Engineer: The surface our nanobody covers is a helix and the loop and strand that follow it, on an archaeal protein of the ribosomal L7Ae/L30e/S12e/Gadd45 family.

The target sequence is MAKAQDKTVKDIKALLEKKKILIGTKTTLKALRAGKLAKAFLAINCSEATKEDLRHYTTGSSVEVVQTHLNSEELGVVCKKSFTVSLLGVLK

The starting nanobody is QVQLVESGGGLVQSGDSLRLSCTASGRISSFDTLGWYRQAPGKRRELVADISSGGSTNYADSVKGRFTISRDNTKDTVYLQMNSLKPEDTAVYYCNANRKEPFSFYWGKGTQVTVSS

A model of the two together, with the target as the first chain:
Amino acid sequence: MAKAQDKTVKDIKALLEKKKILIGTKTTLKALRAGKLAKAFLAINCSEATKEDLRHYTTGSSVEVVQTHLNSEELGVVCKKSFTVSLLGVLK
Amino acid sequence: QVQLVESGGGLVQSGDSLRLSCTASGRISSFDTLGWYRQAPGKRRELVADISSGGSTNYADSVKGRFTISRDNTKDTVYLQMNSLKPEDTAVYYCNANRKEPFSFYWGKGTQVTVSS
Repeated sequence: MAKAQDKTVKDIKALLEKKKILIGTKTTLKALRAGKLAKAFLAINCSEATKEDLRHYTTGSSVEVVQTHLNSEELGVVCKKSFTVSLLGVLK
Repeated sequence: QVQLVESGGGLVQSGDSLRLSCTASGRISSFDTLGWYRQAPGKRRELVADISSGGSTNYADSVKGRFTISRDNTKDTVYLQMNSLKPEDTAVYYCNANRKEPFSFYWGKGTQVTVSS
């Protein structure tokens, strides 16, 4: 029920159409360190190391971090990628 | 989304005391850990002190005996009492709140503490 009406998935798809999304952990963290992110979405099975990096690099900022209920395979499918996706970034 | 707002920073002299406050826009009782971190220019951010929902505290070795973390759930506020301040304590101090389930965390924007000789 929640997955078919998931506002998070709807939001991600809309942002993909606007080309405002960075896909992947390395690219997202790089943009975060550069101060270019407004928001991040993470897979439910995102690693603890990535979660720690998110905590570290958001110090003093209002960047919104949203844990989705999608695993990394499902998030990859939403992004139309053949690989798993643990982290997405939303550009300012 | 929870906002954290720090206050109480400032310029003081060595040996002085300051009390930092961090007020949350939501219920702090919902977090597993509340804490204070600091970052001096050119250095990595370090944990200063944290306090669990059960009241257990943890302190960096450099501040033990001088700093005290506490919380007031009725005011949704966490405090850092800083006594016997040293120039080495000069940093931006950030409030942090963590919840494991669902995973979430929040930072304040920081408050500057400057300790002159």

Numbering is sequential along each chain, with no antibody scheme. What holds the two together?

Analyst: Every structure and binding outcome here is a computational prediction, with nothing measured. In the binder's CDR3 loop, N96 and N98 hydrogen-bond to target R55, while F103 and F105 lie between helix and strand. The binder's framework residues R45, Y94 and W107 cover the end of the helix, around target T59.

Engineer: The first variant is N98F+E101P+S104G+F105T, all in CDR3. N98 meets target R55, F105 rests on target L54, R55 and V65, and the other two have no steady contact. True or false: this is predicted to favor binding.

Analyst: False; it is predicted to disfavor binding. No reliable pose emerges. Losing the hydrophobic ring at 105 or reshaping the loop with proline and glycine could be responsible. The starting design remains the baseline.

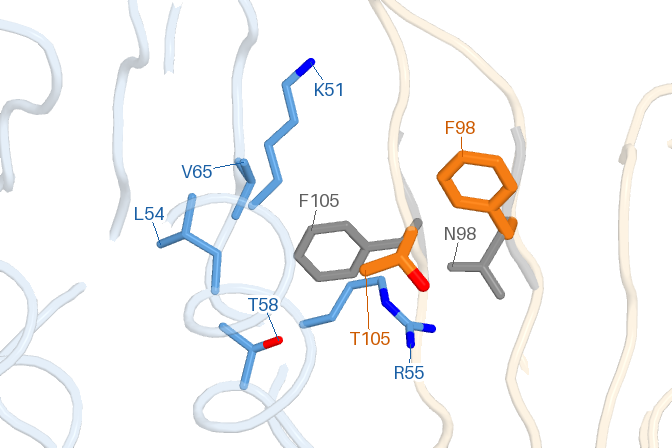
F105T and N98F, overlaid on the earlier pose near target L54, R55 and V65, with old side chains gray, new ones orange and target residues blue. Throughout, dashed lines are the polar contacts of just the one model drawn; only those that persist from model to model count as bonds in the text.

Engineer: What consequence does I28L+S30E+S56R+F105I have? Of these, only F105 touches the target, at L54, R55 and V65.

Analyst: Predicted binding becomes stronger, making this the baseline. The pose shifts, and I105 sits against target V65 and pairs backbones with it. Binder Q1 reaches target K39 and V66, while binder R45 leaves target H56 and gains G60. The CDR1 and CDR2 mutations make no steady contact, so I105 is a plausible cause, though it isn't isolated.

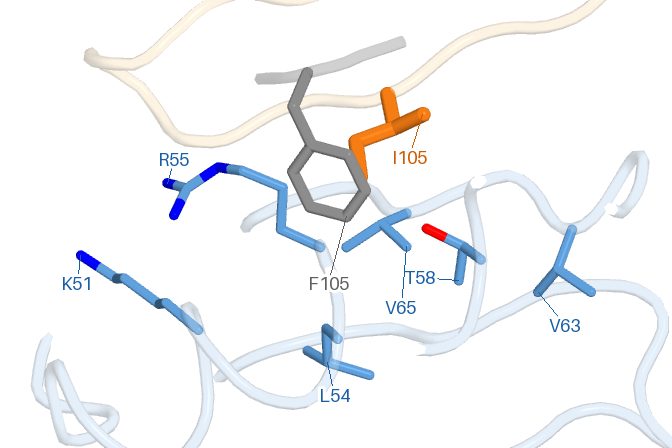
F105I beside target L54, R55 and V65.

Engineer: F103 lies against target L42, K51, L54, R55 and V65, and pairs backbones with Q67. Does the F103M variant bind more tightly than the baseline?

Analyst: Yes, far more tightly in the prediction, so it is the new baseline. M103 gives up L42, keeps the rest and adds hydrogen bonding to Q67. Binder E101 forms a salt bridge with target K51, and binder W107 bonds to the backbone of target V63. Flexible methionine probably fits between helix and strand better than a rigid ring, letting its neighbors settle.

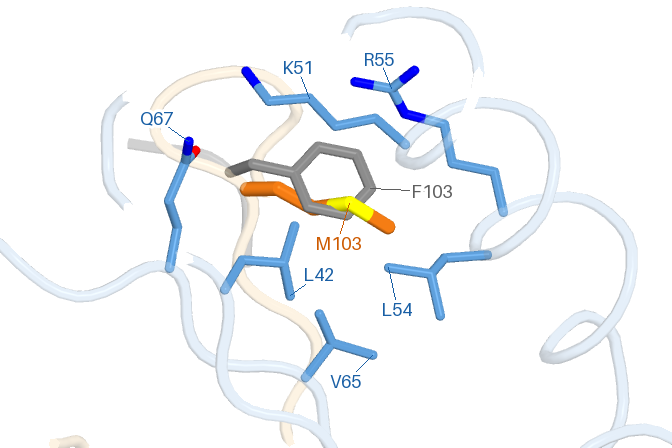
F103M among target L42, K51, L54, R55, V65 and Q67.

Engineer: Is L28I+E101P+M103F+I105T predicted to strengthen or weaken binding? L28 has no steady contact, E101 bridges to target K51, M103 lies between helix and strand, and I105 pairs with target V65.

Analyst: It is predicted to weaken it greatly, with no dependable pose, so the baseline stands. A charge partner and both of those hydrophobic side chains change together, and the blame can't be divided.

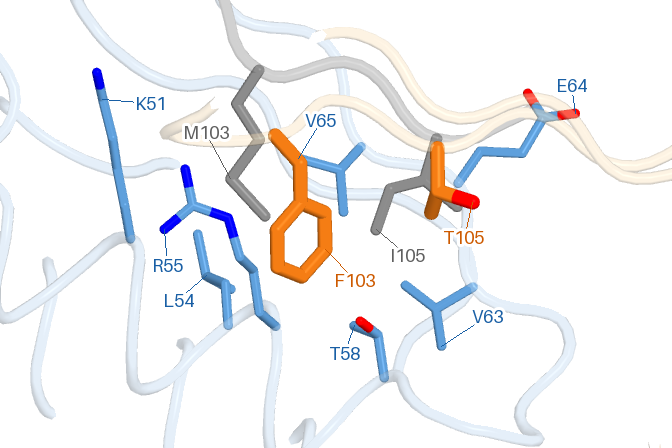
M103F and I105T, overlaid on the earlier pose near target K51, R55 and V65.

Engineer: P102 touches target Q67, S104 grazes V65, I105 pairs with V65, and Y106 rests on V66. P102L+S104Y+I105V+Y106S: keep or toss?

Analyst: Toss; predicted binding worsens sharply. The model can't place the binder with confidence. Removing the proline may loosen the loop, and serine can't cover V66 as tyrosine does, but neither is tested alone.

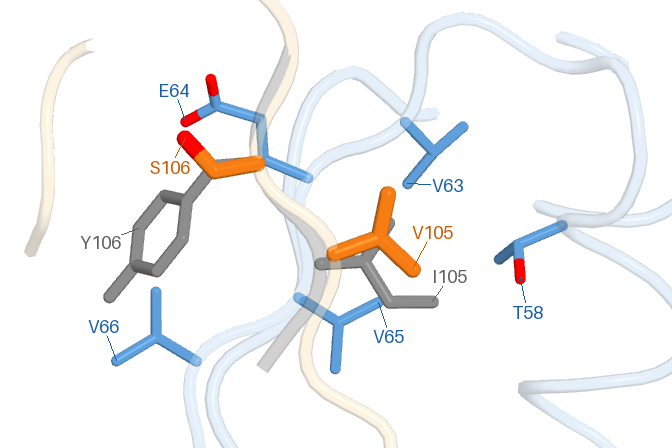
I105V and Y106S, overlaid on the earlier pose along target E64, V65 and V66.

Engineer: I105 meets target V65 through both side chain and backbone. Explain whether I105P gains or loses affinity.

Analyst: It loses a great deal of predicted affinity and is dropped. The pose is uncertain, but the chemistry suggests a reason: proline has no backbone NH to donate, and its ring suits strand pairing poorly.

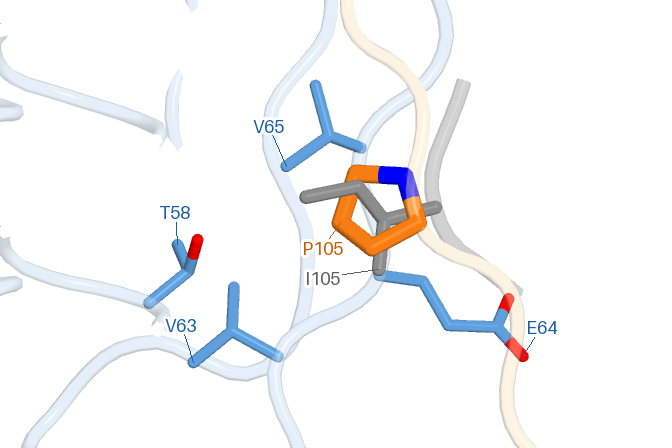
I105P, overlaid on the earlier pose near target V63, E64 and V65.

Engineer: True or false: I105F, replacing that same partner of target V65, would favor binding.

Analyst: False; it is predicted to disfavor binding strongly, and isoleucine stays. F105 retains the backbone bond and V65 contact, and also reaches target R55 and T58. More contact need not mean a better fit, and the ring probably crowds the helix.

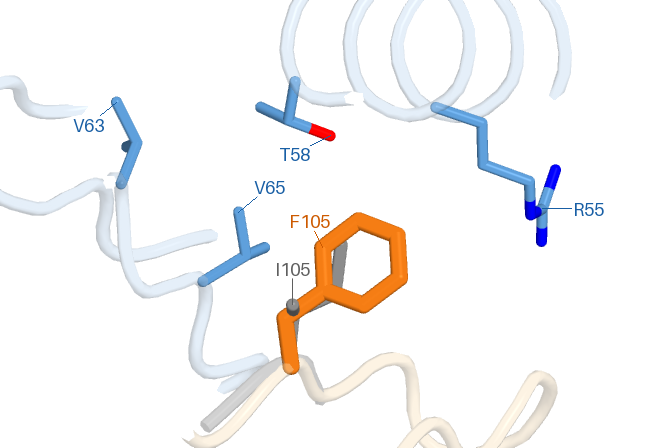
I105F beside target R55, T58 and V65.

Engineer: In the baseline, N98 has no steady contact and S104 only brushes target V65. What does N98Y+S104L do to binding?

Analyst: Predicted binding becomes stronger, and this is now the baseline. Y98 lies against target R55 and L104 against V66, while binder Y106 gains target E64. An aromatic ring suits arginine's flat charged group, and leucine suits valine, so either or both may help.

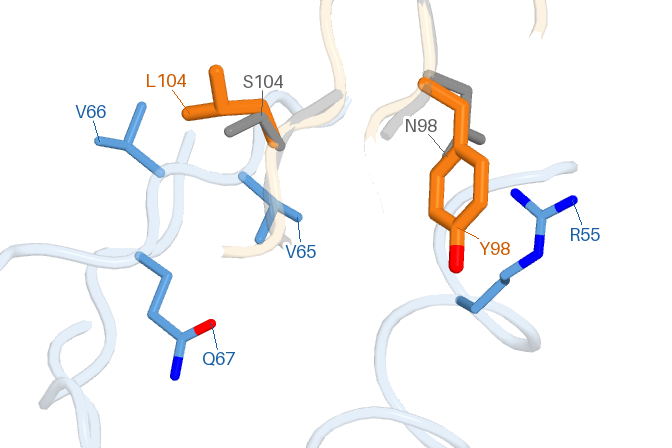
S104L and N98Y with target R55, V65 and V66.

Engineer: P102 now touches target I44 and Q67, L104 touches V66, I105 pairs with V65, and Y106 covers E64 and V66. Does P102I+L104I+I105L+Y106W bind more tightly?

Analyst: No, far less tightly by prediction, so nothing carries forward. No trustworthy pose appears. All the new residues are hydrophobic, which suggests that this stretch depends on shape as well as greasiness.

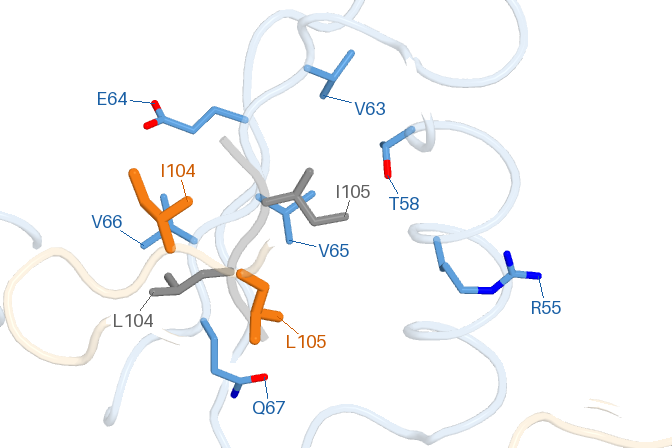
I105L and L104I near target V65, V66 and Q67.

Engineer: Is I105M+Y106H predicted to strengthen or weaken binding? The old residues cover target V65, and E64 and V66, respectively.

Analyst: It is predicted to weaken it, so the baseline holds. M105 keeps both kinds of contact with V65. H106 hydrogen-bonds to E64 but loses V66. That lost hydrophobic cover, or methionine's lack of branching, may outweigh the new bond.

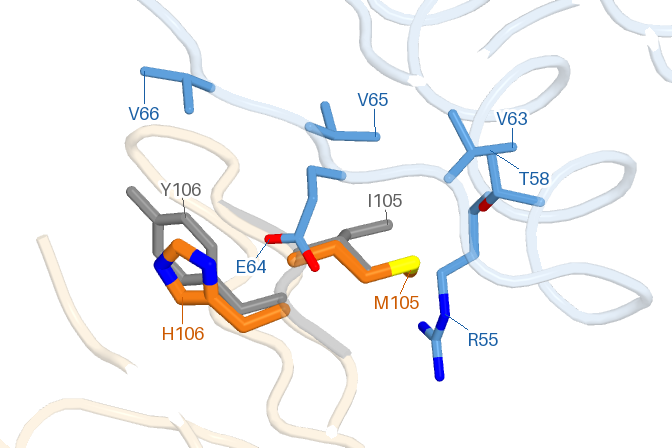
I105M and Y106H along target E64, V65 and V66.

Engineer: I105 still pairs with target V65, now with Y98 and L104 in place. I105F on this baseline: keep or toss?

Analyst: Toss; predicted binding worsens greatly. The ring again touches target R55, T58 and V65, but this time the backbone bond disappears, as does binder Y106's contact with target E64. The bulk seems to disturb the strand pairing.

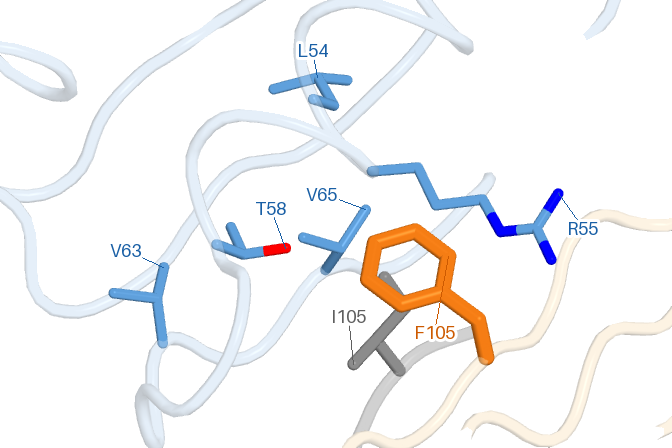
I105F among target L54, R55, T58 and V65.

Engineer: E101 bridges to target K51 but sits near the like-charged E48. M103 touches target K51, L54, R55, V65 and Q67. Explain whether E101L+M103F gains or loses affinity.

Analyst: It loses much predicted affinity and is set aside. L101 has no steady contact, so the salt bridge goes along with the repulsion. F103 gains target L42 but leaves L54 and R55, and binder W107 loses its bond to target V63. Either mutation could contribute.

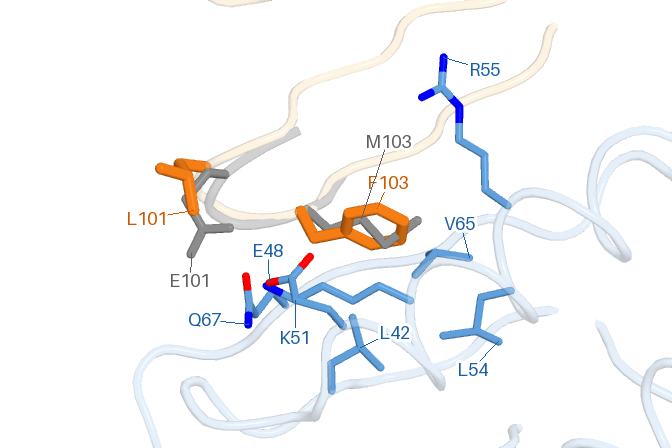
M103F and E101L near target L42, E48, K51 and Q67.

Engineer: M103 spans the target's helix and strand, and I105 pairs with V65. True or false: M103F+I105T would favor binding.

Analyst: False; it is predicted to disfavor binding heavily, so both residues stay. F103 loses target L54 and R55, T105 touches R55 in place of V65, and neither pairs backbone to backbone any longer. Binder E101's salt bridge also goes. Threonine is branched like isoleucine, but its hydroxyl probably suits this hydrophobic spot poorly.

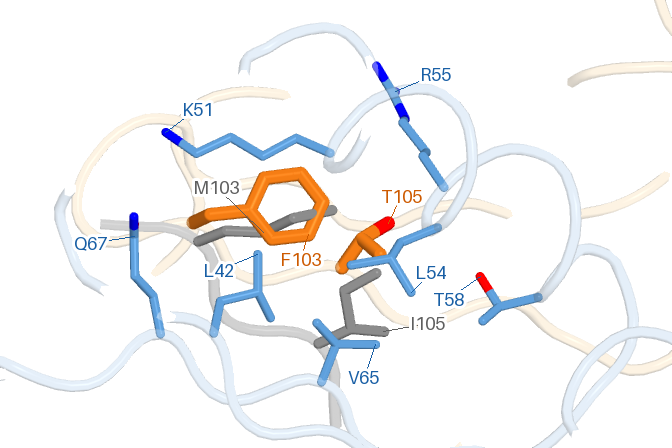
M103F and I105T near target K51, R55, V65 and Q67.

Engineer: What consequence does I105V have, trimming the side chain that rests on target V65?

Analyst: Essentially none; predicted binding is about the same, and the baseline keeps isoleucine. V105 preserves the packing and the backbone bond. Both residues are hydrophobic and branch at the beta carbon, which favors a strand shape, so the extra carbon appears dispensable.

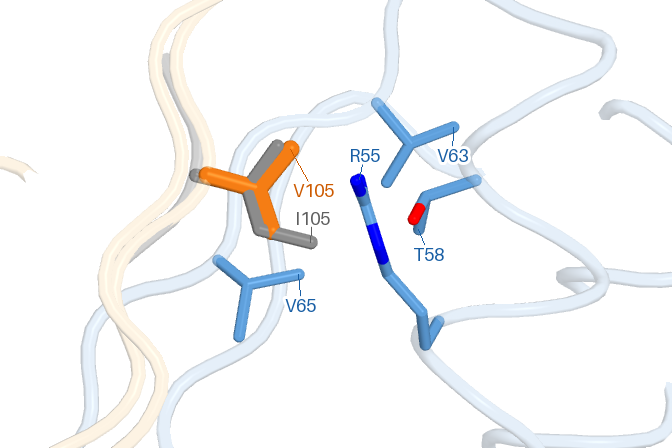
I105V beside target T58, V63 and V65.

Engineer: L34 in CDR1 has no steady contact, Y98 rests on target R55, M103 spans helix and strand, and L104 covers target V66. Does L34M+Y98N+M103F+L104S bind more tightly?

Analyst: No, it is predicted to bind far less tightly, leaving the baseline as is. M34 stays clear, N98 only skims R55, and S104 only skims V65. F103 keeps methionine's contacts and adds target L42, yet binder E101's salt bridge and W107's bond to target V63 vanish. Undoing the earlier gains at 98, 103 and 104 likely explains it.

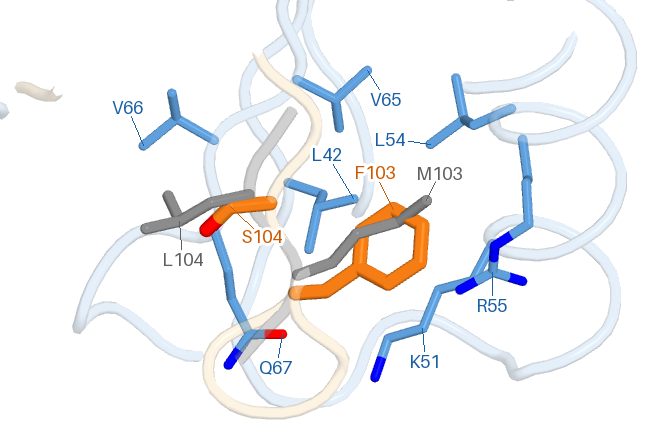
M103F and L104S near target L42, K51, V65 and V66.

Engineer: P102 sits on target I44 and Q67, and Y106 on E64 and V66. Is P102G+Y106L predicted to strengthen or weaken binding?

Analyst: It is predicted to weaken it severely and is discarded. No convincing pose forms. Glycine frees a backbone that proline restrains, and leucine offers less surface than tyrosine, so either could be costly.

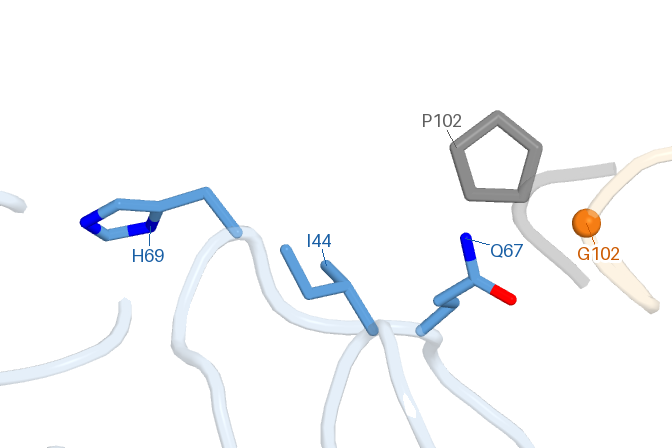
P102G near target I44, Q67 and H69.

Engineer: Y98 touches target R55, P102 touches I44 and Q67, and L104 and Y106 flank V66. Y98L+P102S+L104I+Y106L: keep or toss?

Analyst: Toss; predicted binding is much worse, again without a credible pose. Every variant so far that replaces P102 also replaces Y106, so their roles can't be separated.

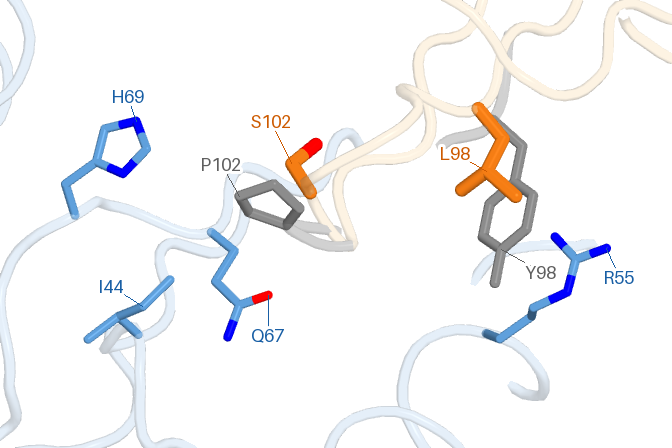
P102S and Y98L, overlaid on the earlier pose near target I44, R55 and Q67.

Engineer: Explain whether I105S gains or loses affinity, given isoleucine's packing and backbone bond with target V65.

Analyst: It loses a lot of predicted affinity and is not kept. S105 retains both contacts, though binder W107 loses its bond to target V63. The contacts alone hardly explain so large a drop. Small, polar serine probably buries too little hydrophobic surface.

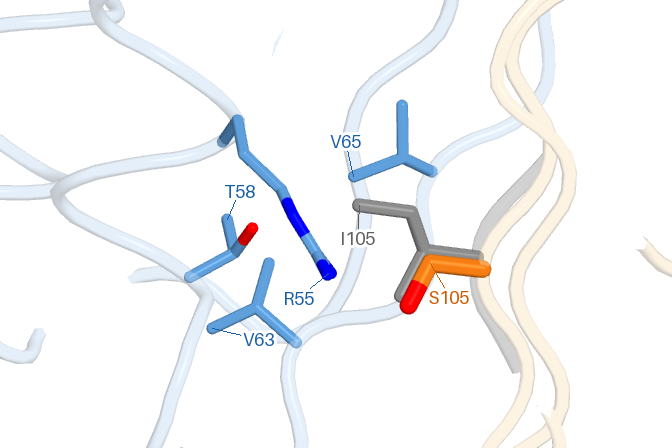
I105S beside target T58, V63 and V65.

Engineer: Y98 lies on target R55 and L104 on target V66. True or false: Y98R+L104W would favor binding.

Analyst: False; it is predicted to disfavor binding strongly. R98 leaves R55 and only brushes target T58, T59 and G60, while binder W107 loses T59. W104 keeps V66 and hydrogen-bonds to the backbone of target Q67. Repulsion between the arginines is a reasonable suspect, though tryptophan's bulk may also matter.

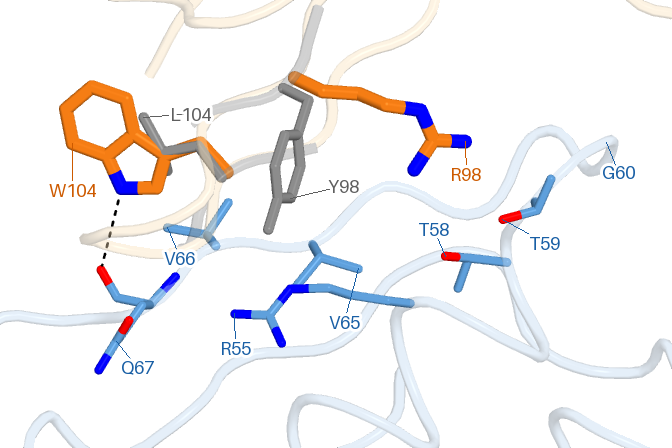
L104W and Y98R near target R55, T59, V66 and Q67.

Engineer: Which design comes out best overall?

Analyst: The baseline carrying I28L+S30E+S56R+N98Y+F103M+S104L+F105I. Its modelled interface is confident, and its predicted binding is far better than the starting design's.

Its sequence is QVQLVESGGGLVQSGDSLRLSCTASGRLSEFDTLGWYRQAPGKRRELVADISSGGRTNYADSVKGRFTISRDNTKDTVYLQMNSLKPEDTAVYYCNAYRKEPMLIYWGKGTQVTVSS

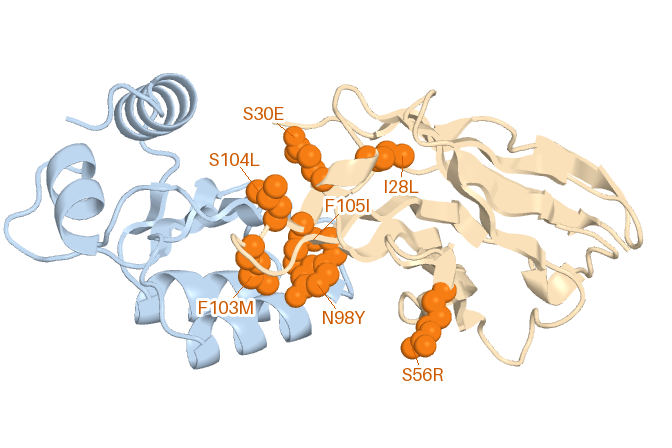
The whole final complex, with the target pale blue, the binder pale orange and side chains that differ from the start shown as orange spheres.

Engineer: What does this target want from a binder?

Analyst: The predictions favor a CDR3 that runs along the target's strand, pairing binder 103 with target Q67 and binder 105 with target V65. Those positions have the clearest evidence: flexible, hydrophobic methionine at 103, and compact, beta-branched isoleucine or valine at 105.

With support only from combined mutations, they also favor tyrosine at 98 against target R55, glutamate at 101 for K51, proline at 102 by I44, and leucine at 104 and tyrosine at 106 over V66. The binder's framework residues Q1, R45 and W107 add hydrogen bonds around the edges, but are never varied.

The predictions argue against phenylalanine at 103 or 105, and against proline or a small polar residue at 105. More tentatively, they discourage a positive charge facing target R55, and replacing the binder's P102 and Y106 together.